# Design review: an antibody Fv against a Herbaspirillum DUF86 domain-containing protein

Target, the DUF86 domain-containing protein: MLNSHAQDIASRYMLIVTRLAEMAGANLIVGDLVRAATRNCLVAMHAAGAECAEIRRWVGGLIGEHISSSAIPNARAMDTWVNARNHMEFLLFIEEHDELAGRAGFNAQRAKTFH

Starting Fv, with heavy (H:) and light (L:) chains each numbered sequentially: VH: EVKLEESGGGLVQPGGSMKLSCAASGFYFSRSSMDWVRQSPEKGLEWVAEIESSSFDYAIHYAESVKGRFTVSRDDSKSSVYLQMNSLRAEDTGIYYCSGDSSDYWGQGTLVTVSA VL: QVVLTQSPGIMSASPGEKVTITCSASSSVYFMYWFQQKPGTSPKLWIYSNEFLASGVPARFRGSGSGTSYSLTISRMEAEDAATYYCQQSVYSPKTFGGGTKLEIK

This is the structural model for those sequences.
């Protein structure tokens, strides 16, 4: 059950990635921005009380729906959405499998350094 | 603990070649873009090159001033990024940093001096 | 290429004073990054994607702006904040840095 604050965070993320996909389609460099936006979304949703399963279902569903139902104009824009989803799955995997990472994946001071 | 360690700098004559290495540990190297950035008193900080992760097909971008002379590469199995520098010029002199994970981490830098 | 012009080049501030450093882009850049550098050390990511503080950055720092105009603000200057600050855009190739703002403590 995803609360409304977490839903608002996810909606803003979708707008950000839409913009990044447009930028990628115009041959702008977006890789670091996609990774940062995704991490910030997940950290904020987690801080708002969303569990990893809820985040995966809600955000993953929104991305999947967008990819399936939207006219995405070119391969670079499509790659941006696919990479956003893949990075989300990676970050959720780390958080869910603390044993593999050795620490919490969404800890703001350590989220980018987990191994 | 995240570490980035540049090596391979030194004194080289104009027209010469040099290869810099940056060894990384403590973060998911294969999921990160890596950048080379140089610094000199005359030009301040100057971005040199980026190589993306496999997620973006290892896309490479260069500063115009180094295109055709420098080649960036990476070896994910060794958690390392490299900068091959050819046809070196005096204006290439500076401290060369590698940076990673959206510029969150920087090495200590390695000095390259191009002088006759 | 996108030219980033920082202002001022050098400034001083007393402890507790509000500090604002600006970065003007020659064309719209979407997102701005800020780095802090102290003498003898490498740059550190300070603010990313306009407004997000890097790990370990004190809450007194704030990034803001859009389009061609961006700023870094320190709500209350502390002695440890004395450093050189650089802005960077990273979406247009070549990625470019500003010339830096040296911030000194009075």
């Amino acid at each position: 059950m995803l609360n409304s604050h977490a839903q608002d965070i996810a909606s803003r993320y979708m707008l950000i990635v839409t913009r990044l996909a447009e930028m990628a389609g115009a041959n702008l460099i977006v890789g670091d921005l996609v990774r940062a936006a995704t991490r910030n979304c997940l950290v904020a949703m987690h801080a708002a009380g969303a569990e990893c399963a809820e985040i995966r279902r809600w955000v993953g569903g929104l991305i999947g729906e967008h990819i399936s139902s939207s006219a995405i104009p070119n391969a670079r824009a499509m790659d941006t959405w696919v990479n956003a989803r893949n990075h989300m799955e990676f970050l959720l995997f780390i958080e869910e499998h603390d044993e593999l990472a050795g620490r919490a994946g969404f800890n703001a001071q350590r989220a980018k350094t987990f191994h | 603990e995240v570490k980035l360690e540049e090596s391979g700098g030194g004194l080289v004559q104009p027209g010469g070649s040099m290869k810099l290495s940056c060894a990384a540990s403590g973060f998911y190297f294969s999921r990160s873009s890596m950048d080379w950035v140089r610094q000199s008193p005359e030009k301040g900080l100057e971005w040199v090159a980026e190589i993306e992760s496999s997620s973006f097909d290892y896309a490479i971008h260069y500063a115009e001033s180094v295109k055709g002379r420098f080649t960036v590469s990476r070896d994910d199995s060794k958690s390392s990024v490299y900068l091959q520098m050819n046809s070196l010029r005096a204006e290439d002199t500076g401290i060369y940093y590698c940076s990673g994970d959206s510029s969150d981490y920087w090495g200590q830098g390695t000095l390259v001096t191009v002088s006759a | 290429q996108v030219v980033l012009t920082q202002s001022p080049g050098i400034m001083s501030a007393s402890p507790g004073e509000k500090v604002t450093i600006t970065c003007s882009a020659s064309s719209s850049v979407y997102f701005m990054y800020w780095f802090q550098q102290k003498p003898g050390t490498s740059p550190k990511l300070w603010i990313y994607s306009n407004e997000f503080l890097a790990s370990g950055v004190p809450a007194r720092f704030r990034g803001s702006g859009s389009g061609t105009s961006y700023s870094l603000t320190i709500s209350r200057m502390e002695a440890e904040d004395a450093a050189t600050y650089y802005c960077q855009q990273s979406v247009y190739s070549p990625k470019t840095f500003g010339g830096g703002t040296k911030l000194e403590i009075k």

All structures and effects described here were computed from models of the complex, and none was measured.

1. The first variant changed H:tyrosine 105 to serine in CDR-H3, where the tyrosine had no consistent contact with the target. It was a much poorer predicted binder than the starting design. The Fv could no longer be placed reliably on the target. No direct contact explained this, though the aromatic ring may have supported the loop from within the antibody.

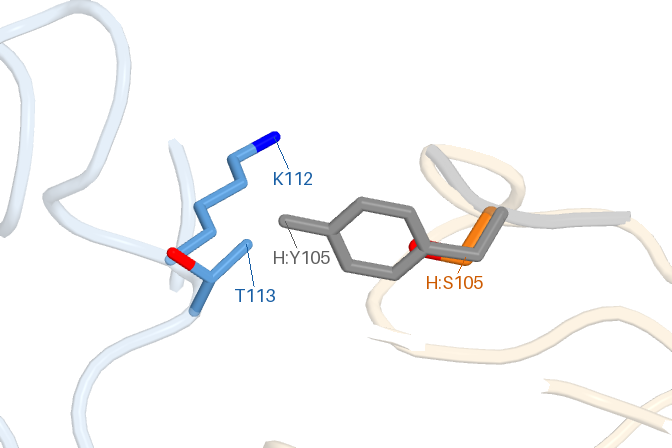
H:tyrosine 105 to serine, overlaid on the earlier pose near target Lys112 and Thr113, with the old side chain gray, the new one orange and target residues blue. Here and below, any dashes link polar atoms that lie close in one sampled model; the discussion ignores those that don't recur across predictions.

2. The same non-contacting residue was mutated again, H:tyrosine 105 to threonine. The modelled interface deteriorated. H:Thr105 made no lasting contact either, but the pose shifted: H:Asp101 gained a salt bridge with target Arg35 and L:Tyr33 met target Lys112, while H:Ser102 lost its hydrogen bond and packing with target Asp32. The new contacts apparently did not make up for what was lost.

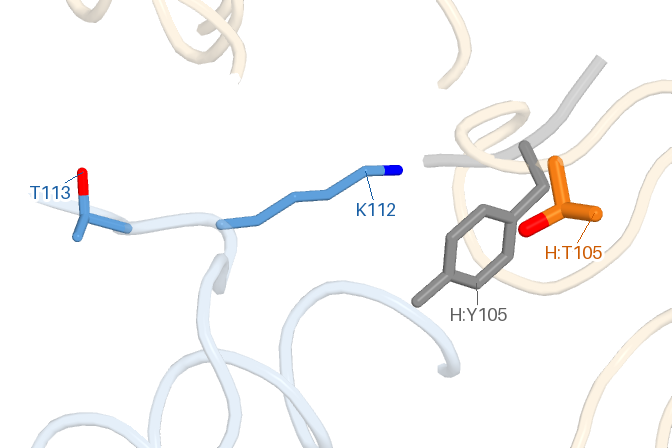
H:tyrosine 105 to threonine, shown with target Lys112 and Thr113.

3. In CDR-H2, the mutation H:phenylalanine 56 to valine replaced a ring that lay against target Gly31 and Asn83. This was predicted to diminish binding sharply, and the binding geometry became uncertain. Glycine leaves a helix backbone exposed for a flat ring to cover, and valine, although also hydrophobic, was probably too short to do the same.

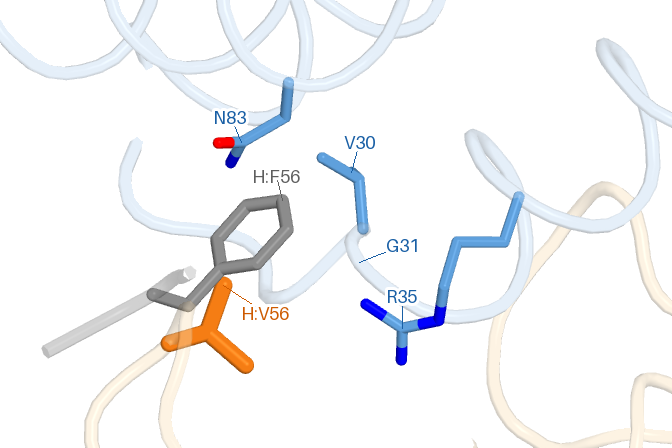
H:phenylalanine 56 to valine, with target Val30, Gly31, Arg35 and Asn83.

4. Changing H:tyrosine 28 to glycine removed a CDR-H1 side chain that rested on target Phe90 and Ile94. Predicted affinity was lower, and no dependable pose emerged. Those two residues form a hydrophobic patch on a helix, which glycine presumably left uncovered.

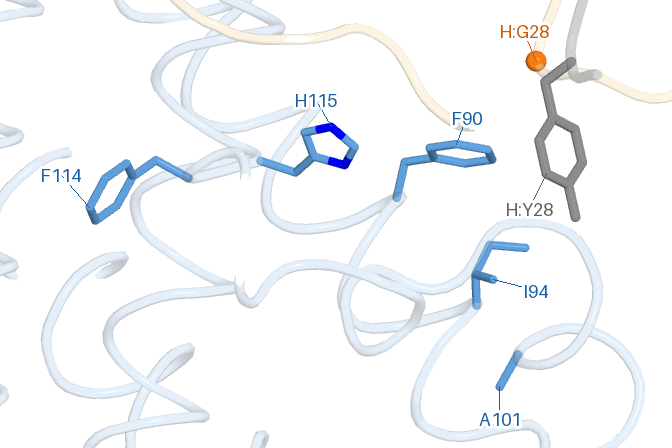
H:tyrosine 28 to glycine, with target Phe90, Ile94, Ala101, Phe114 and His115.

5. This variant took H:glutamate 50 to threonine in CDR-H2, removing a negative charge that sat close to another, target Asp32. The modelled interface deteriorated badly, leaving the Fv's position in doubt. Charge repulsion alone would have suggested the opposite result. The glutamate may have had a structural role in the binding site that its target contacts did not reveal.

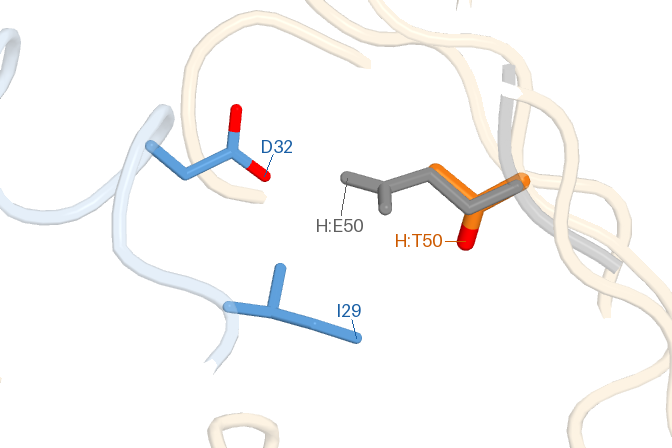
H:glutamate 50 to threonine, beside target Ile29 and Asp32.

6. The mutation H:phenylalanine 27 to glutamine altered a CDR-H1 residue with no regular target contact. The result was a far poorer predicted binder with no well-defined pose. An aromatic residue here commonly tucks into the antibody and anchors the loop, so a polar replacement may have unsettled neighbouring H:Tyr28.

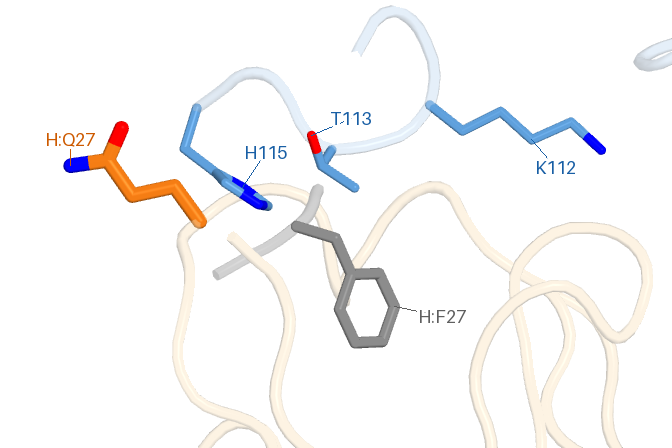
H:phenylalanine 27 to glutamine, overlaid on the earlier pose near target Lys112, Thr113 and His115.

7. In CDR-L1, L:tyrosine 30 to glutamate replaced a ring that touched target Met23 and Leu28. Predicted affinity was essentially unchanged, and the starting sequence remained the best design so far. The glutamate kept the Met23 contact, lost Leu28, and reached target Arg19 with both packing and a salt bridge. Hydrophobic contact seems to have been traded about evenly for a charge pair.

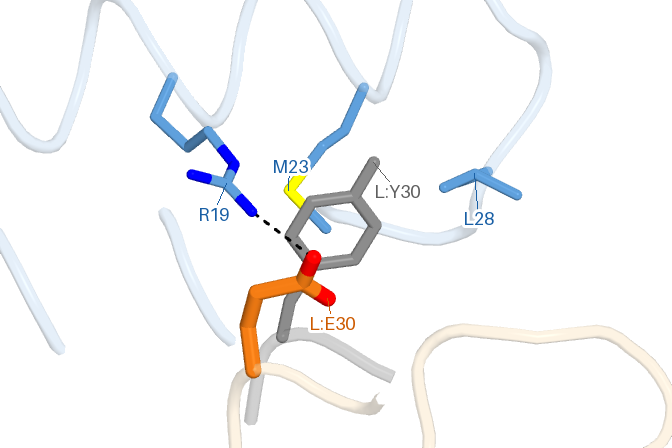
L:tyrosine 30 to glutamate, with target Arg19, Met23 and Leu28.

8. The residue covering target Phe90 and Ile94 was changed again, H:tyrosine 28 to asparagine. Predicted affinity fell steeply, and the model did not settle on a binding mode. A short polar amide is a poor match for a hydrophobic patch, and together with the glycine result this suggested a need for a large nonpolar surface.

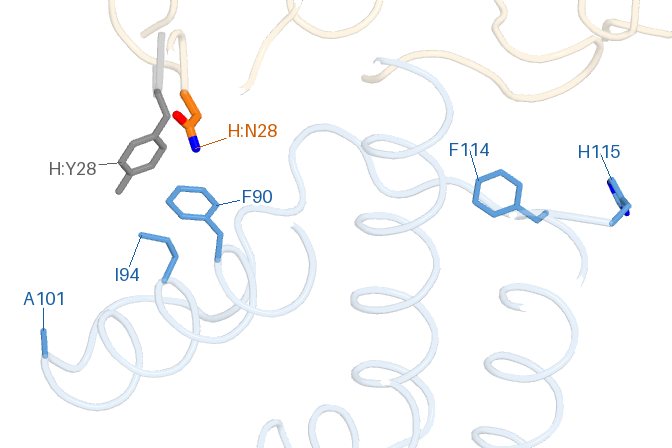
H:tyrosine 28 to asparagine, with target Phe90, Ile94, Ala101, Phe114 and His115.

9. The mutation H:serine 33 to threonine added a methyl group to a CDR-H1 residue that hydrogen-bonded to target Asp32. It was predicted to diminish binding greatly. The complex was too uncertain to show whether the bond survived. Since threonine retains a hydroxyl, the likely problem was its branch, which could have crowded the site or turned the hydroxyl away.

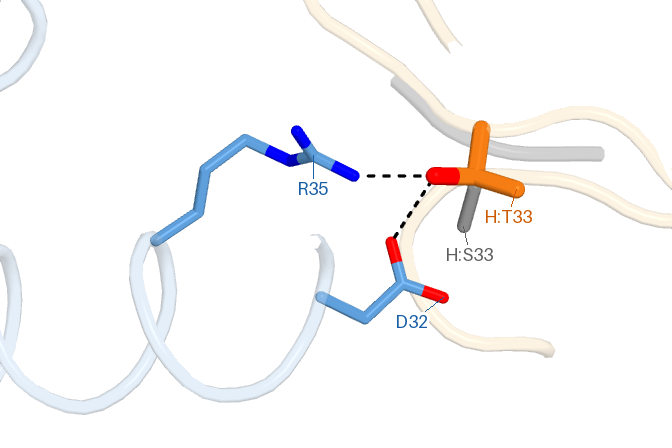
H:serine 33 to threonine, beside target Asp32 and Arg35.

10. Changing H:glutamate 52 to arginine reversed a CDR-H2 charge that lay near target Asp32 and formed a salt bridge with target Arg35. The modelled interface deteriorated severely, and no trustworthy pose remained. Arginine might have complemented Asp32, but it also gave up the salt bridge and would have put a bulky positive group beside Arg35, probably the greater cost.

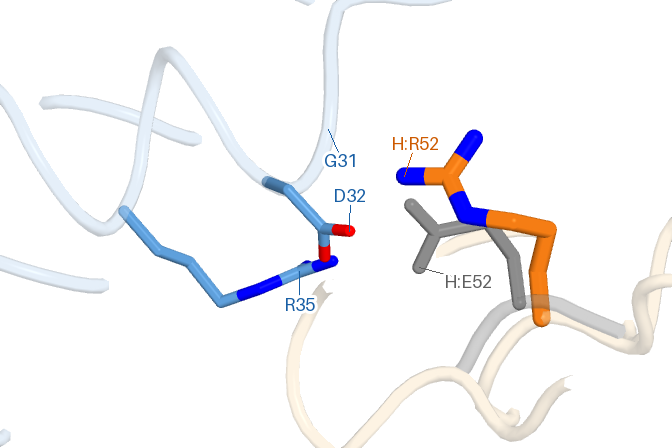
H:glutamate 52 to arginine, overlaid on the earlier pose with target Gly31, Asp32 and Arg35.

11. In CDR-H3, H:serine 102 to histidine replaced a residue that both pressed against target Asp32 and hydrogen-bonded to it. This variant was a much poorer predicted binder, and its placement was unreliable. Histidine can form hydrogen bonds, but its rigid ring may not have fitted so close to the target helix.

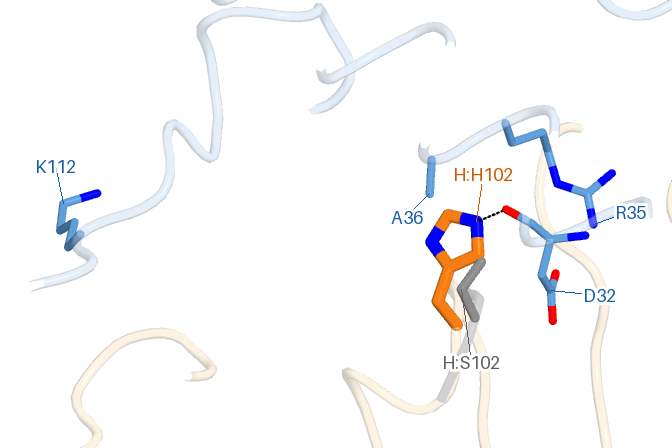
H:serine 102 to histidine, with target Asp32, Arg35, Ala36 and Lys112.

12. The mutation H:tyrosine 105 to aspartate put a negative charge at the CDR-H3 position that lacked a stable target contact. Predicted affinity was lower, and the pose was poorly determined. Serine, threonine and aspartate had all fallen short of tyrosine, consistent with an indirect role for the ring, although the contacts did not explain why serine fared worst.

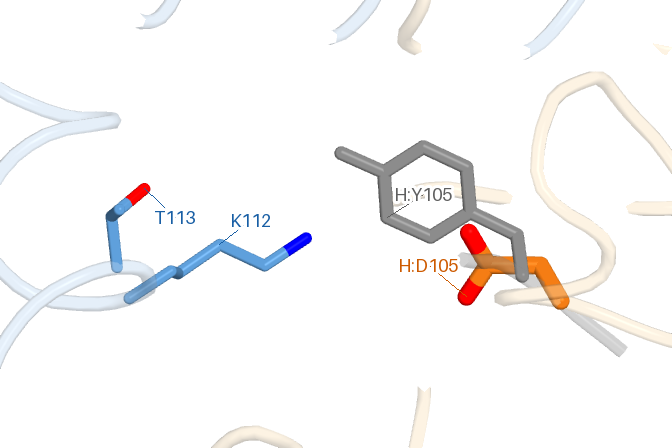
H:tyrosine 105 to aspartate, near target Lys112 and Thr113.

13. In CDR-L1, L:tyrosine 33 to tryptophan enlarged a ring that only grazed target Leu33. The modelled interface improved, and this variant became the best design so far. The tryptophan sat firmly against the leucine. Its broader indole ring probably filled space that tyrosine had left open beside this hydrophobic helix residue.

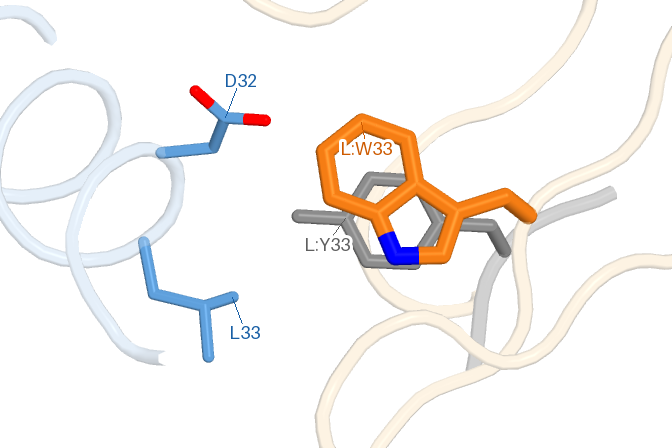
L:tyrosine 33 to tryptophan, with target Asp32 and Leu33.

14. With L:Trp33 in place, L:serine 90 to glycine removed a CDR-L3 side chain at a position in marginal contact with target Ile29. The mutation was predicted to boost binding and was carried forward. The glycine's contact with Ile29 was just as faint, so direct contacts did not account for the gain. It may have freed the loop backbone or made room for nearby side chains.

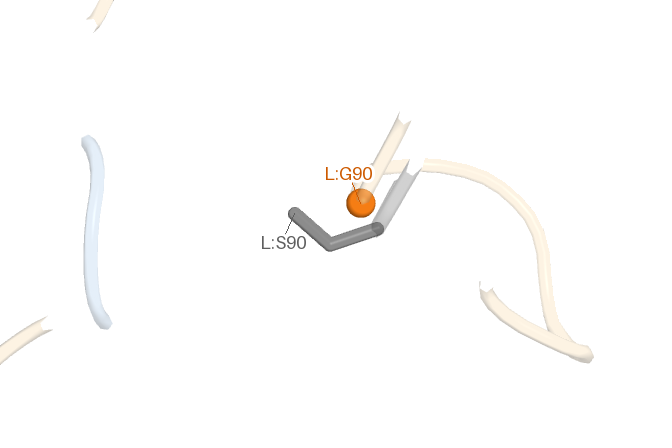
L:serine 90 to glycine, with no target residue close enough to be drawn.

15. On the design carrying L:Trp33 and L:Gly90, the next mutation was L:valine 91 to tyrosine. This CDR-L3 valine touched target Met23 and made a backbone-to-backbone hydrogen bond with target Ile29. Predicted affinity was far lower than for the best design so far, and the Fv had no clear position. Backbone pairing requires a close approach, which the much larger ring may have prevented.

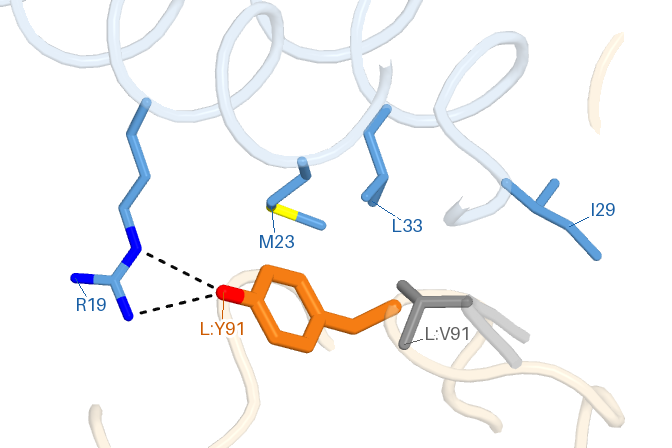
L:valine 91 to tyrosine, with target Arg19, Met23, Ile29 and Leu33.

16. On the same double mutant, H:serine 102 to asparagine revisited the CDR-H3 residue that lay against target Asp32 and hydrogen-bonded to it. This was a better predicted binder and became the best design so far. The asparagine kept the packing, and the hydrogen bond to Asp32 now involved the backbone. Elsewhere, H:Ser33 lost a hydrogen bond it had been making to target Arg35. A compact amide may have filled the space better than serine without histidine's bulk, though histidine had been tried before the light-chain mutations.

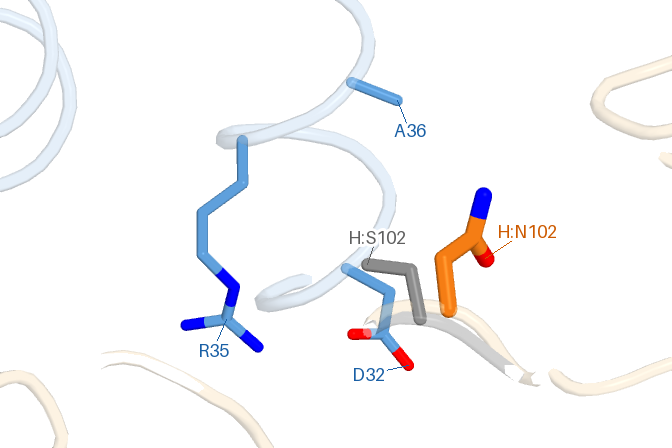
H:serine 102 to asparagine, with target Asp32, Arg35 and Ala36.

17. With all three retained mutations present, L:lysine 95 to tyrosine replaced a CDR-L3 side chain that lay along target Ile29. Binding was predicted to diminish greatly, and the complex could not be modelled with confidence. Lysine's flexible hydrocarbon stem may have fitted against the isoleucine where a rigid ring could not. Its positive charge may also have offset the acidic residues gathered around target Asp32.

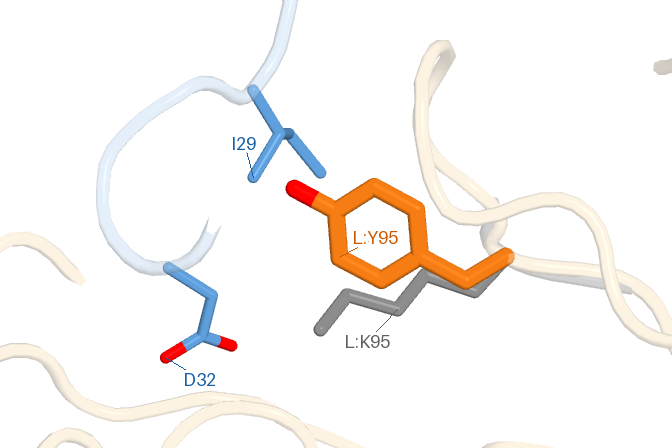
L:lysine 95 to tyrosine, overlaid on the earlier pose with target Ile29 and Asp32.

The best design overall was variant 16, combining L:tyrosine 33 to tryptophan, L:serine 90 to glycine and H:serine 102 to asparagine. It was a far better predicted binder than the starting design, and its interface was modelled with confidence.

Final sequence: VH: EVKLEESGGGLVQPGGSMKLSCAASGFYFSRSSMDWVRQSPEKGLEWVAEIESSSFDYAIHYAESVKGRFTVSRDDSKSSVYLQMNSLRAEDTGIYYCSGDNSDYWGQGTLVTVSA VL: QVVLTQSPGIMSASPGEKVTITCSASSSVYFMWWFQQKPGTSPKLWIYSNEFLASGVPARFRGSGSGTSYSLTISRMEAEDAATYYCQQGVYSPKTFGGGTKLEIK

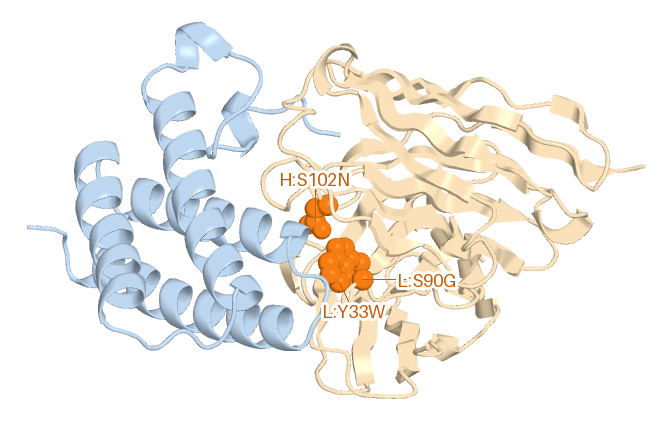
The whole final complex, with the target pale blue, the binder pale orange and the side chains that differ from the start as orange spheres.

In the final model, L:Phe31 covered target Leu20, Met23 and Leu33, while L:Tyr48 touched target Ala36 and hydrogen-bonded to target Asn40. H:Asp101 had replaced H:Asp104 as the salt-bridge partner of target Lys112. These positions were never mutated, so their individual importance remained untested.

The predictions favored broad aromatic side chains on the target's exposed helical surfaces: H:Tyr28 on Phe90 and Ile94, H:Phe56 on Gly31 and Asn83, and L:Trp33 on Leu33. Around target Asp32 and Arg35, they favored closely fitting polar groups, namely serine at H:33, asparagine at H:102 and the salt-bridging glutamate at H:52. Along the target's Ile29 loop, the preferred arrangement was glycine at L:90, a compact valine with its backbone hydrogen bond at L:91, and a flexible lysine at L:95. Position L:30 accepted either tyrosine or a glutamate paired with target Arg19.

The predictions argued against shrinking the contacting aromatics at H:28 and H:56, branching H:33, reversing the charge at H:52, or introducing rings at H:102, L:91 and L:95. They also favored keeping H:Phe27, H:Tyr105 and H:Glu50, even though the first two made no consistent target contact and the third sat beside a like charge.